Mutating an antibody Fv against a Campylobacterales XRE-family regulator

The target is a transcriptional regulator of the XRE family from Campylobacterales, possibly one domain of a longer protein. Family members are typically helix-turn-helix proteins that bind DNA. The structures and binding outcomes I describe are all computed from predicted interfaces; nobody has measured them, so whether any of these designs binds is unknown.

Target sequence: MNKKINNLSTDELYILIGKNVARLRSEANLSQLELSLEMGNKSPSLVSAAELYANKRKFNIAQLHKIAKILDIDISEFFKEL

The binder is an antibody Fv, one heavy and one light variable domain. I mark heavy-chain residues H: and light-chain residues L:, and target residues carry no prefix. Numbering simply runs along each chain, not by an antibody scheme.

Starting design: VH: QVQLVQSGAEVKKPGSSVKVSCKASGGRFNNNTVSWVRQAPGQGLEWMGWIVLLTGATNYAQKFQGRVIITADESSNTAYMELNSLKSEDTAVYYCAKDYQYRNRGGRKVRIGAFDIWGQGTMVTVSS VL: DIVLTQTPLSLPVSLGDQASISCRSSQSLVDKRSLQRFHWYLQKPGQSPKLLIYKVSDRFSGVPDRFSGSGSGTDFTLKISRVEAEDLGVYFCSQVTEAYAVTFGAGTKLELK

Predicted starting complex, target first:
């Protein structure tokens, strides 16, 4: 069974990315607020919405790069199948 | 091994400001936060705020909001704490401290808000 | 706004004694995370504080096994099974809230009788 990430719709891909951010953030023992503060934001609203892809809110590449640096992981981790 | 080296002791007059430096050496600061903690003579420890060196993001204890400015210079691996409108009650040793991040069994760095490395402290005396 | 209350504030001992230090939180530290962010530090005379115990019960690198931490929720304890001269100083408990706000207990001075 070979489900490749390229077979996902764009919406499904953003959902996958958001789920990976939530998982990796939780593994690092960070709340959504704490991650947001480390990113230089004042509230958790971007992180909470983008983790769920709520109303098509999503992380852009610059945000994913910053999160990867904060979590000390390779940016490719956000694309891992769950 | 990372070490935190702070600037020297200072004597200040009420109403003035002080800026204490904290230089990291022996390693990179990537993904580290630096906190500032003070200790008045014979008293306990009081957290003032932190900075994320990678992003420059800061968070301040409510007591110091509006009087404290924490900054960092990534190129010199140095964090700074500036305390304004000094009062005699601000006489204290000021420490910088680094957040401890350990790896769990899955190899992920975990944040717990413990301070594993402390600077040597900077005595700031505020007197007339 | 969490207050940590340490008892006793002064603990006189003889070398070789067992020592026990209590820290009580004004609010439960159990949260939705898997880890309680409650820690112990030792400050020896003339020195910076040093991390002793993290996550309630885990000894930091180089800390002897005569130190043990325990507790949950609001009640936390640090025990020293056999006090040595190098253990003298002031012990601080700490807690970390969401957003990395830190508070400390007032300290317990472990000193010779």
């Amino acid at each position: 069974m070979n489900k490749k990430i390229n077979n996902l719709s764009t919406d499904e891909l953003y959902i996958l990315i958001g789920k990976n951010v939530a998982r990796l953030r939780s593994e690092a023992n960070l709340s959504q607020l704490e991650l947001s503060l480390e990113m230089g934001n004042k509230s958790p609203s971007l992180v909470s919405a983008a983790e769920l892809y709520a109303n098509k809110r999503k992380f852009n590449i610059a945000q994913l790069h910053k999160i990867a640096k904060i979590l000390d992981i390779d940016i490719s981790e956000f694309f891992k199948e769950l | 091994q990372v070490q935190l080296v702070q600037s020297g002791a200072e004597v200040k007059k009420p109403g003035s400001s002080v800026k204490v430096s904290c230089k990291a050496s022996g390693g990179r600061f990537n993904n580290n936060t630096v906190s500032w903690v003070r200790q008045a003579p014979g008293q306990g420890l009081e957290w003032m705020g932190w900075i994320v060196l990678l992003t420059g993001a800061t968070n301040y204890a409510q007591k110091f909001q509006g009087r404290v400015i924490i900054t960092a210079d990534e190129s010199s691996n140095t964090a700074y704490m500036e305390l304004n409108s000094l009062k005699s009650e601000d006489t204290a040793v000021y420490y910088c401290a680094k957040d401890y991040q350990y790896r769990n069994r899955g190899g992920r760095k975990v944040r717990i808000g413990a301070f594993d490395i402390w600077g040597q402290g900077t005595m700031v005396t505020v007197s007339s | 706004d969490i207050v940590l209350t340490q008892t006793p504030l002064s603990l006189p001992v003889s070398l070789g004694d067992q020592a026990s230090i209590s820290c009580r939180s004004s609010q439960s530290l159990v949260d939705k995370r898997s880890l309680q962010r409650f820690h112990w530090y030792l400050q020896k005379p003339g020195q910076s504080p040093k991390l002793l115990i993290y996550k309630v019960s885990d000894r930091f690198s180089g800390v002897p096994d005569r130190f043990s931490g325990s507790g949950s929720g609001t009640d936390f304890t640090l025990k020293i099974s056999r006090v040595e001269a190098e253990d003298l100083g002031v012990y601080f408990c700490s807690q970390v809230t969401e957003a990395y706000a830190v508070t400390f207990g007032a300290g317990t001075k472990l000193e010779l009788k």

In the starting model, the heavy chain covers one side of the site. H:Trp50 packs against Leu37, while H:Val52 and H:Ala57 lie against Glu38. H:Leu54 rests on Lys69 and Ile70, and H:Thr55 packs on Lys66 and hydrogen-bonds to the backbone of Glu38. From CDR-H3, H:Arg108 forms salt bridges with Glu27 and Glu77, H:Arg103 and H:Lys109 with Asp72, and H:Arg111 with Glu38. The light chain holds the stretch from Asn29 to Glu38, with L:Arg33 and L:Arg37 pairing with Glu34, L:Glu98 hydrogen-bonding to Ser31, and L:Tyr100 reaching Glu38. Each step below mutates the running best, which for now is this design.

1. The first step makes three mutations: H: lysine 109 to tyrosine, H: arginine 111 to glutamate, and L: leucine 35 to phenylalanine. The modelled interface deteriorates badly, and the running best stands. H:Lys109 had paired with Asp72, H:Arg111 with Glu38, and L:Leu35 had packed on Asn29. The triple mutant gives no trustworthy placement, so its new contacts can't be read. Putting a negative charge at H:111, close to Glu38, probably hurts, but the three changes can't be separated.

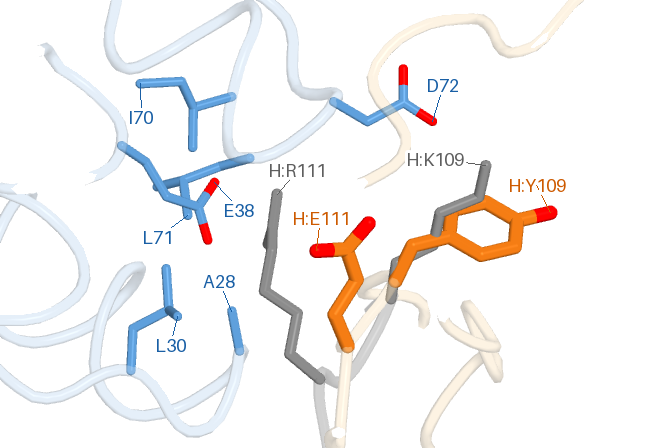
H: arginine 111 to glutamate and H: lysine 109 to tyrosine, laid onto the earlier design's pose near Ala28, Leu30, Glu38, Ile70, Leu71 and Asp72; old side chains are gray, new ones orange and target residues blue. The close-ups each come from a single predicted structure, whose polar contacts are dashed; the text goes by what most predictions agree on, which may be fewer bonds.

2. Next come H: alanine 57 to tyrosine, L: arginine 33 to alanine, and L: arginine 37 to tyrosine, together. Again the modelled interface deteriorates by a large margin, and none of the three is kept. H:Ala57 is a small CDR-H2 residue lying on Glu38, and the two CDR-L1 arginines both pair with Glu34. The swap removes two positive charges and adds bulk at H:57. Either could be to blame, and the model is too uncertain to say which.

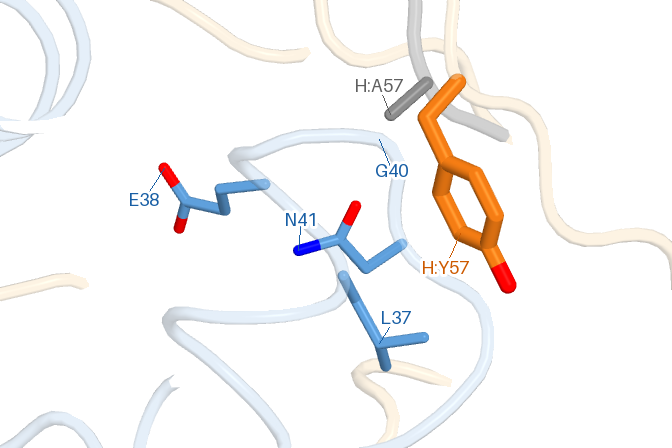
H: alanine 57 to tyrosine, with Leu37, Glu38, Gly40 and Asn41 of the target.

3. Here a single mutation is tried, H: asparagine 31 to valine in CDR-H1. The modelled interface is essentially unchanged, so the running best keeps its asparagine. That side chain had hydrogen-bonded to the backbone of Lys69. Valine can't make such a bond and finds no steady partner, and H:Leu54 also loses its packing on Ile70. Since the prediction hardly moves, this polar contact seems to contribute little by itself.

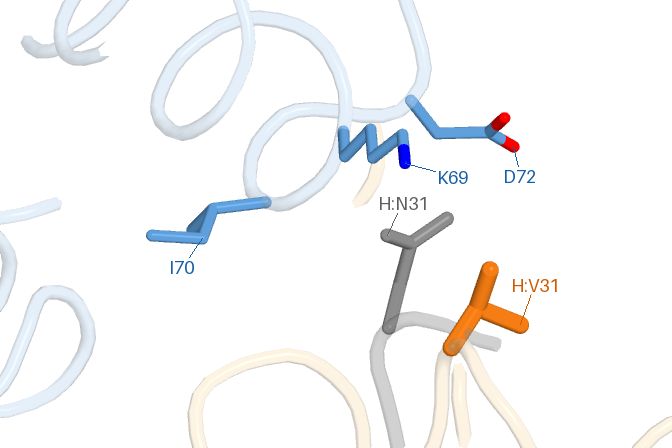
H: asparagine 31 to valine, with Lys69, Ile70 and Asp72 of the target.

4. The fourth step is H: aspartate 116 to glycine, late in CDR-H3. The modelled interface holds level, and the mutation is not carried forward. Neither residue has a steady contact with the target, so the contacts offer no reason to expect a shift.

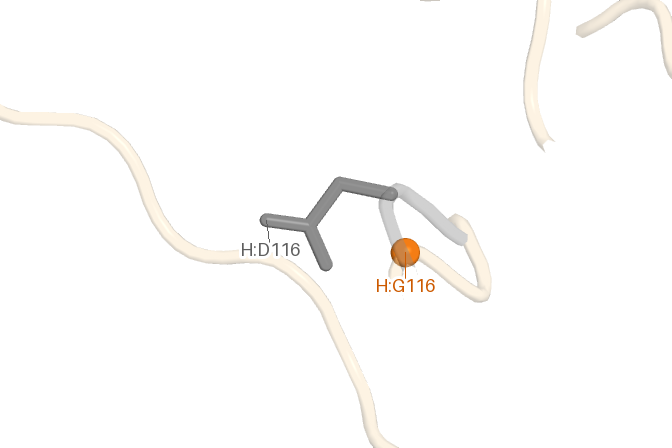
H: aspartate 116 to glycine, a position with no target residue close enough to be drawn.

5. Now L: arginine 37 to glycine, which strips the whole side chain from a CDR-L1 position. There is no real change in the modelled interface, and the arginine stays. The salt bridge to Glu34 goes, and so does the packing of L:Arg33 and L:Leu35 on Asn29 and of H:Leu54 on Ile70. H:Asn31 gains a hydrogen bond to the backbone of Ile70. L:Arg33 also pairs with Glu34 in the running best, which may be why one arginine can be spared.

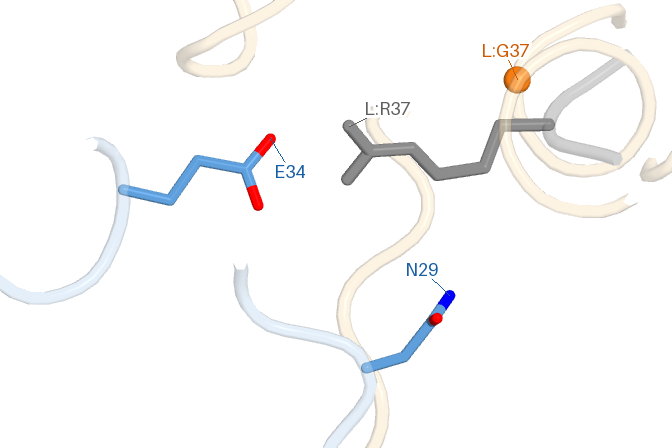
L: arginine 37 to glycine, with Asn29 and Glu34 of the target.

6. This step lengthens a polar side chain in CDR-H2: H: threonine 55 to glutamine. The modelled interface deteriorates, clearly though not drastically, and threonine remains. Threonine had hydrogen-bonded to the backbone of Glu38 while packing on Lys66. Glutamine keeps only the packing. H:Lys109 also loses its contacts with Asp72, and H:Leu54 its packing on Ile70. The likely reason is that the longer side chain doesn't replace threonine's hydrogen bond.

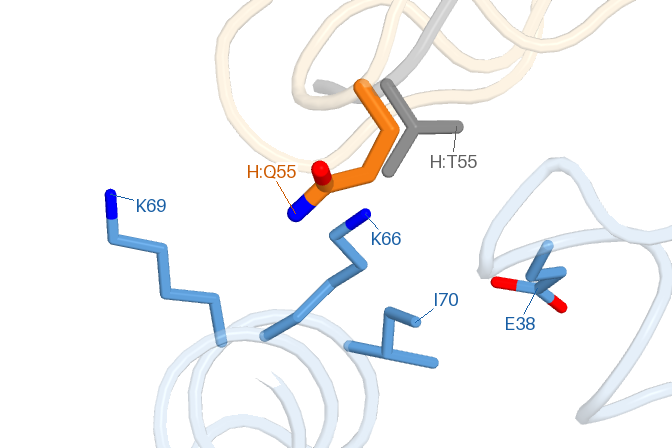
H: threonine 55 to glutamine, with Glu38, Lys66, Lys69 and Ile70 of the target.

7. Back at H:57, the mutation is H: alanine 57 to arginine, this time alone. The modelled interface deteriorates severely, and alanine is retained. On charge alone, arginine might look attractive beside Glu38, yet the model no longer settles on a dependable arrangement. Lys42 is also nearby, but size is the simpler inference: a small residue lying against Glu38 has been replaced by a very large one.

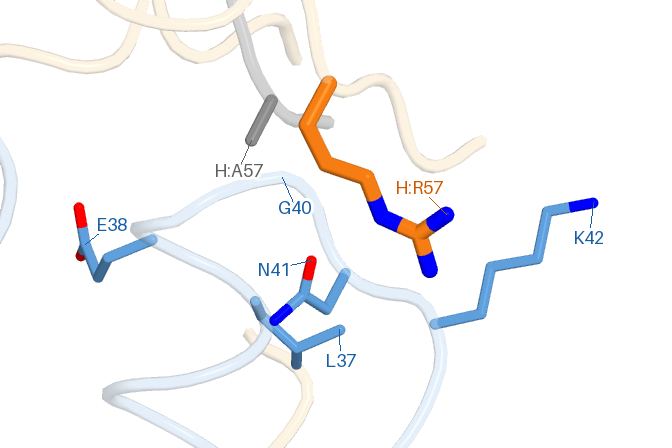
H: alanine 57 to arginine, with Leu37, Glu38, Gly40, Asn41 and Lys42 of the target.

8. In CDR-L1, L: arginine 33 to glutamate reverses a charge. The modelled interface deteriorates plainly, and the running best keeps arginine. Arginine had packed on Asn29 and paired with Glu34. Glutamate makes only slight contact with Ser26 and Asn29. A negative side chain near the negative Glu34 would be expected to repel it, as well as giving up the salt bridge.

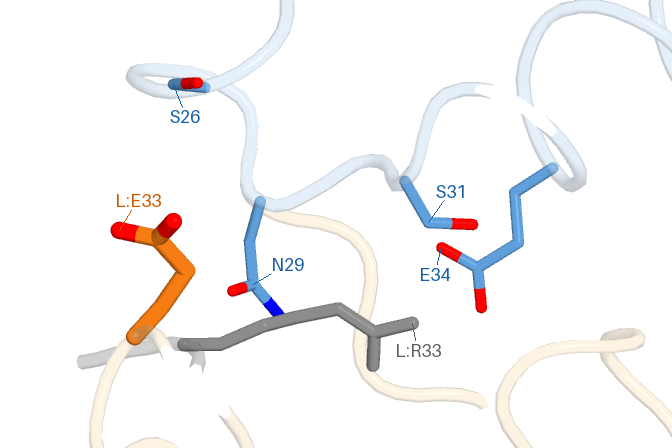
L: arginine 33 to glutamate, with Ser26, Asn29, Ser31 and Glu34 of the target.

9. Three mutations arrive together: H: asparagine 31 to aspartate, H: valine 52 to aspartate, and L: arginine 33 to threonine. The modelled interface deteriorates heavily, and all three are dropped. H:Val52 had lain against Glu38, so an aspartate there would put two negative charges close together. That is a plausible cause, but the model has no reliable pose and the step can't isolate it.

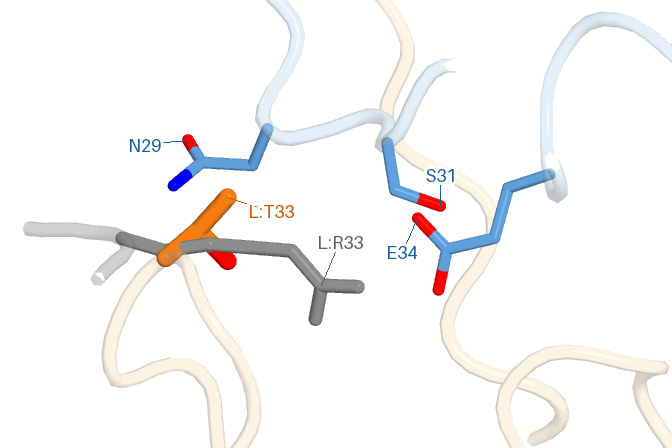
L: arginine 33 to threonine, with Asn29, Ser31 and Glu34 of the target.

10. The tenth step is about as small as a mutation gets: L: alanine 99 to glycine in CDR-L3. The modelled interface improves, and glycine joins the running best. Alanine had touched Leu33, Glu34 and Leu37 only lightly. With glycine, the backbone at this position hydrogen-bonds to Glu34, although H:Arg111 loses its bond to the backbone of Ile70. Removing the methyl group may let the loop sit closer or adjust more easily.

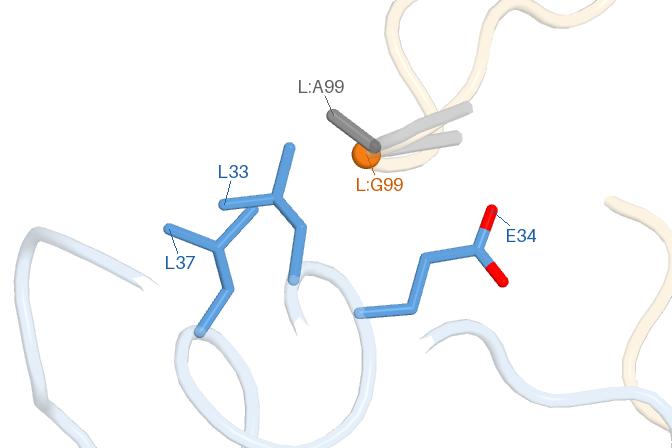
L: alanine 99 to glycine, with Leu33, Glu34 and Leu37 of the target.

11. On that new background come H: lysine 109 to asparagine, L: arginine 37 to tyrosine, and L: glycine 99 to histidine. The modelled interface deteriorates greatly, and the running best is untouched. Asparagine and tyrosine keep hydrogen bonds to Asp72 and Glu34, but both salt bridges disappear. Histidine packs on Leu33 in place of glycine's backbone bond, and neighbouring L:Glu98 loses its contacts with Ser31 and Leu33. Lost charge pairing and added bulk at L:99 could both contribute; the step doesn't divide the blame.

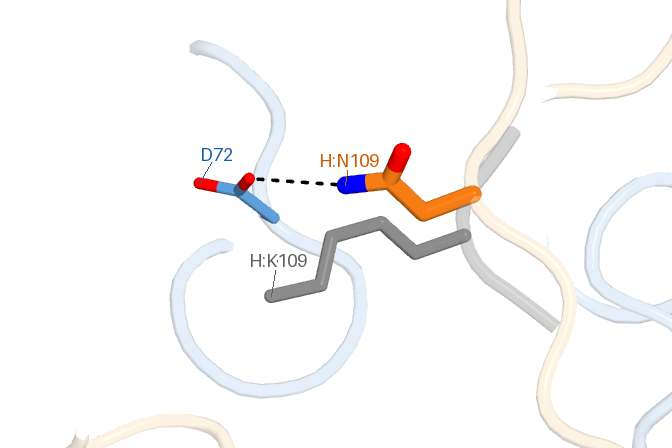
H: lysine 109 to asparagine, with Asp72 of the target.

12. Next, H: threonine 58 to tryptophan puts a large aromatic ring at the edge of CDR-H2. The modelled interface stays about where it was, and threonine is kept. Threonine had only grazed Lys42. Tryptophan packs on it, and the backbone at 58 adds a hydrogen bond, while H:Leu54 lets go of Ile70. More contact at this edge doesn't translate into a better prediction, perhaps because the gain and the loss offset each other.

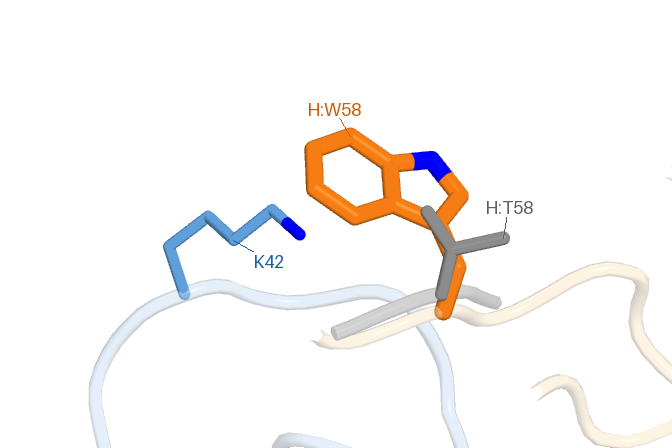
H: threonine 58 to tryptophan, with Lys42 of the target.

13. Then H: valine 52 to leucine, one more carbon on a greasy CDR-H2 side chain. The modelled interface improves by a large margin, and leucine is carried forward. Both residues pack on Glu38. With leucine, H:Trp50 also packs on Glu38 and H:Asn31 hydrogen-bonds to the backbone of Ile70, while L:Tyr100 gives up its packing on Leu30. The extra hydrophobic reach probably fills this part of the interface better, though the listed contacts look modest for so large a shift.

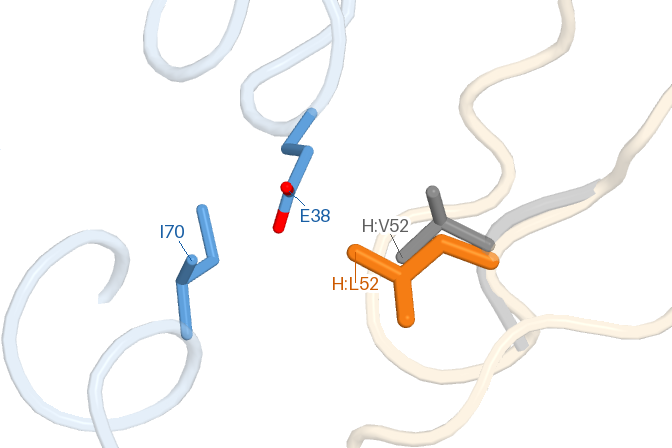
H: valine 52 to leucine, with Glu38 and Ile70 of the target.

14. This step combines H: alanine 57 to glycine, L: glutamate 98 to aspartate, and L: tyrosine 100 to phenylalanine. The modelled interface improves again, and all three enter the running best. Glycine touches Leu37, Glu38 and Gly40 lightly, and nearby H:Asn59 now packs on Leu37. Aspartate keeps the hydrogen bond to Ser31, though its charge sits near Glu34. Phenylalanine gives up tyrosine's hydrogen bond to Glu38 but packs on Leu30 and Glu34. H:Arg103 pairs with Asp72, and H:Leu54 loses Ile70. The credit belongs to the set, as no step tests them singly.

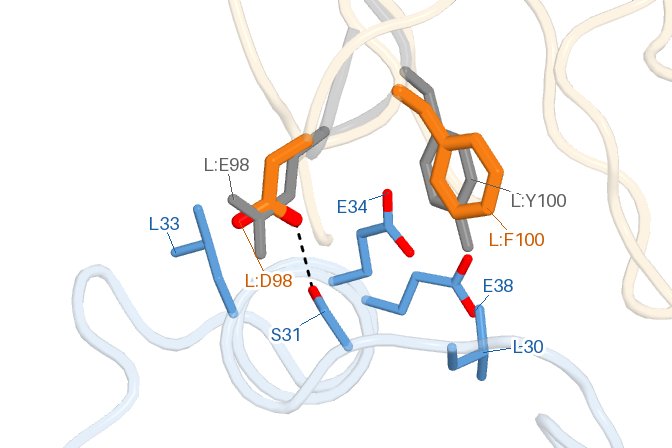
L: glutamate 98 to aspartate and L: tyrosine 100 to phenylalanine, with Leu30, Ser31, Leu33, Glu34 and Glu38 of the target.

15. L: threonine 97 to proline stiffens CDR-L3 just before those changes. The modelled interface is much the same, and threonine stays. Either residue only brushes Glu34. Elsewhere, H:Arg111 gains contacts with Ala28, Asn29 and Leu30, while H:Asn104 loses its bond to the backbone of Glu27 and H:Val110 its packing on Ala28. These shifts roughly balance in the prediction.

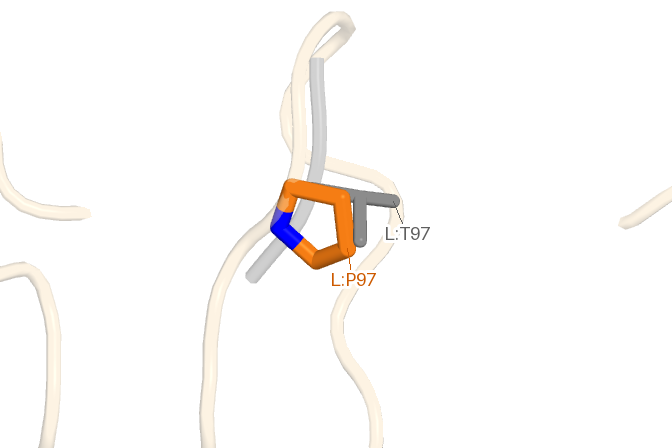
L: threonine 97 to proline, a position with no target residue close enough to be drawn.

16. The same position is tried with L: threonine 97 to valine. The modelled interface doesn't move appreciably, and the mutation is left out. Valine, like threonine, makes only a light touch on Glu34, so trading a hydroxyl for a methyl changes little that the target would feel.

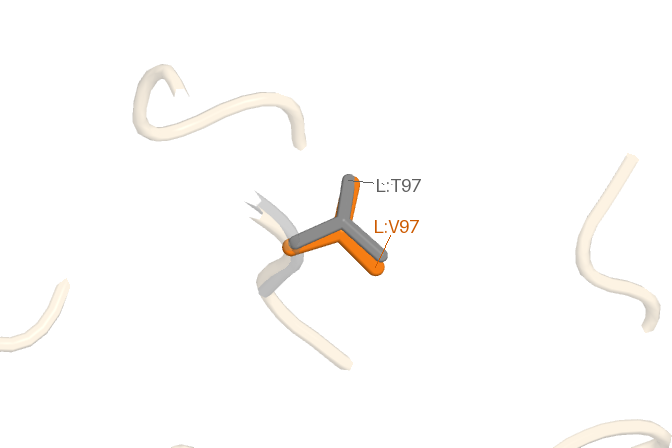
L: threonine 97 to valine, a position with no target residue close enough to be drawn.

17. L: arginine 33 to threonine returns, now alone. The modelled interface remains level, and arginine is kept. Threonine loses the salt bridge to Glu34 and only skims Asn29. L:Arg37 still offers a positive charge to Glu34 in the running best, which may cushion the loss. A neutral residue is tolerated here, whereas glutamate was costly in the earlier background.

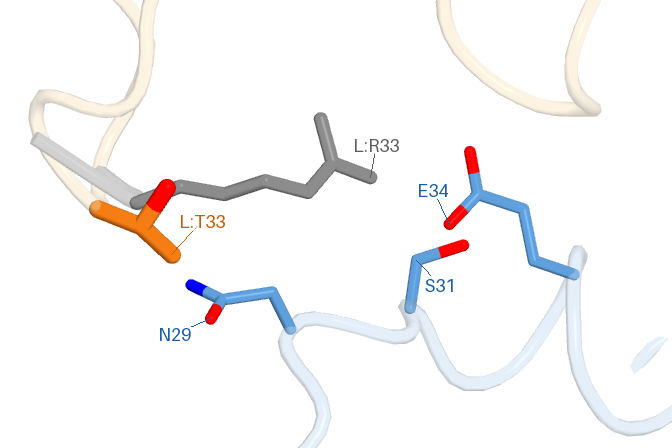
L: arginine 33 to threonine, with Asn29, Ser31 and Glu34 of the target.

18. Finally, H: arginine 108 to lysine keeps the charge but changes its shape. The modelled interface shows no meaningful difference, and arginine remains. Lysine still packs on Glu27, but the salt bridges to Glu27 and Glu77 are no longer seen, nor is the one between H:Arg103 and Asp72. Lysine also removes arginine's crowding with the like-charged Arg23, which might offset part of the loss.

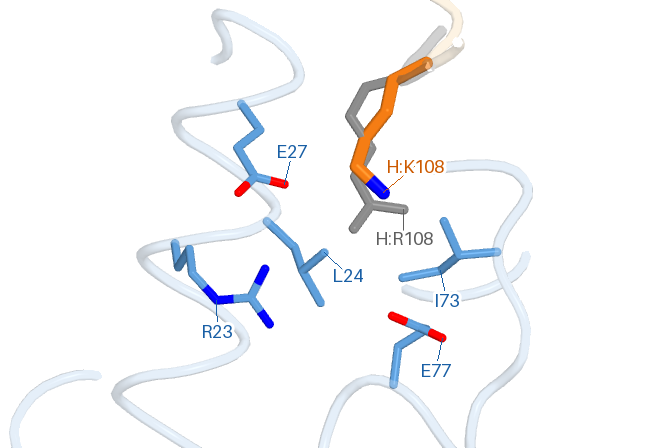
H: arginine 108 to lysine, with Arg23, Leu24, Glu27, Ile73 and Glu77 of the target.

The overall best is therefore the design from step 14. It differs from the start by H:Leu52, H:Gly57, L:Asp98, L:Gly99 and L:Phe100, and its modelled interface is far better than the starting one.

Final design: VH: QVQLVQSGAEVKKPGSSVKVSCKASGGRFNNNTVSWVRQAPGQGLEWMGWILLLTGGTNYAQKFQGRVIITADESSNTAYMELNSLKSEDTAVYYCAKDYQYRNRGGRKVRIGAFDIWGQGTMVTVSS VL: DIVLTQTPLSLPVSLGDQASISCRSSQSLVDKRSLQRFHWYLQKPGQSPKLLIYKVSDRFSGVPDRFSGSGSGTDFTLKISRVEAEDLGVYFCSQVTDGFAVTFGAGTKLELK

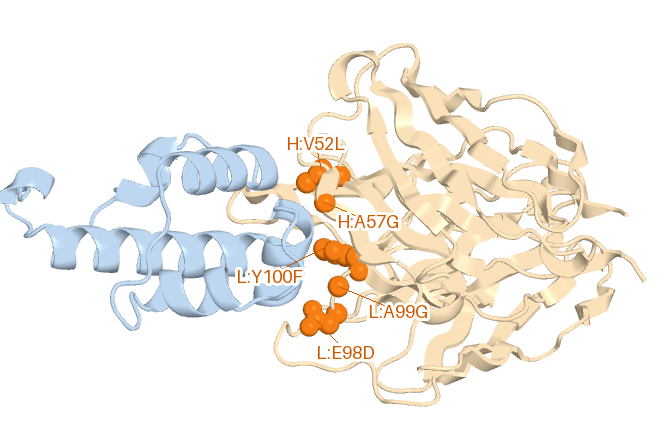
The whole final complex, with the target pale blue, the binder pale orange, and the side chains that differ from the start shown as orange spheres.

So what does this target want from a binder? The predictions favor a snug, greasy CDR-H2 against Leu37, Glu38 and Ile70. Position H:52 wants a hydrophobic side chain, and leucine is clearly preferred to valine. Aspartate there appeared only in a failed group, so its harm is suspected rather than shown. H:55 favors compact threonine over glutamine. H:57 should stay small: arginine alone was very costly, tyrosine failed in company, and glycine was part of a set that improved.

In CDR-L3, glycine at L:99 is favored over alanine, and histidine fared badly only as one of three. Aspartate at L:98 and phenylalanine at L:100 suit the site as part of their set, but their separate worth is unknown.

The acidic residues Glu27, Glu34, Glu38, Asp72 and Glu77 invite positive charge, yet not every salt bridge matters equally. At L:33, arginine can give way to threonine, but glutamate should be avoided. L:Arg37 could be cut to glycine in the starting background, though tyrosine there appeared only in failing groups. At H:108, lysine does about as well as arginine. H:Lys109 and H:Arg111 are best left alone, since their replacements were tried only in groups that did badly.

H:Asn31 tolerates valine, and H:58, H:116 and L:97 barely respond to the changes tried, so they are poor places to look for gains. The broad lesson is that, in these predictions, close fit at the center counts for more than extra contacts at the rim.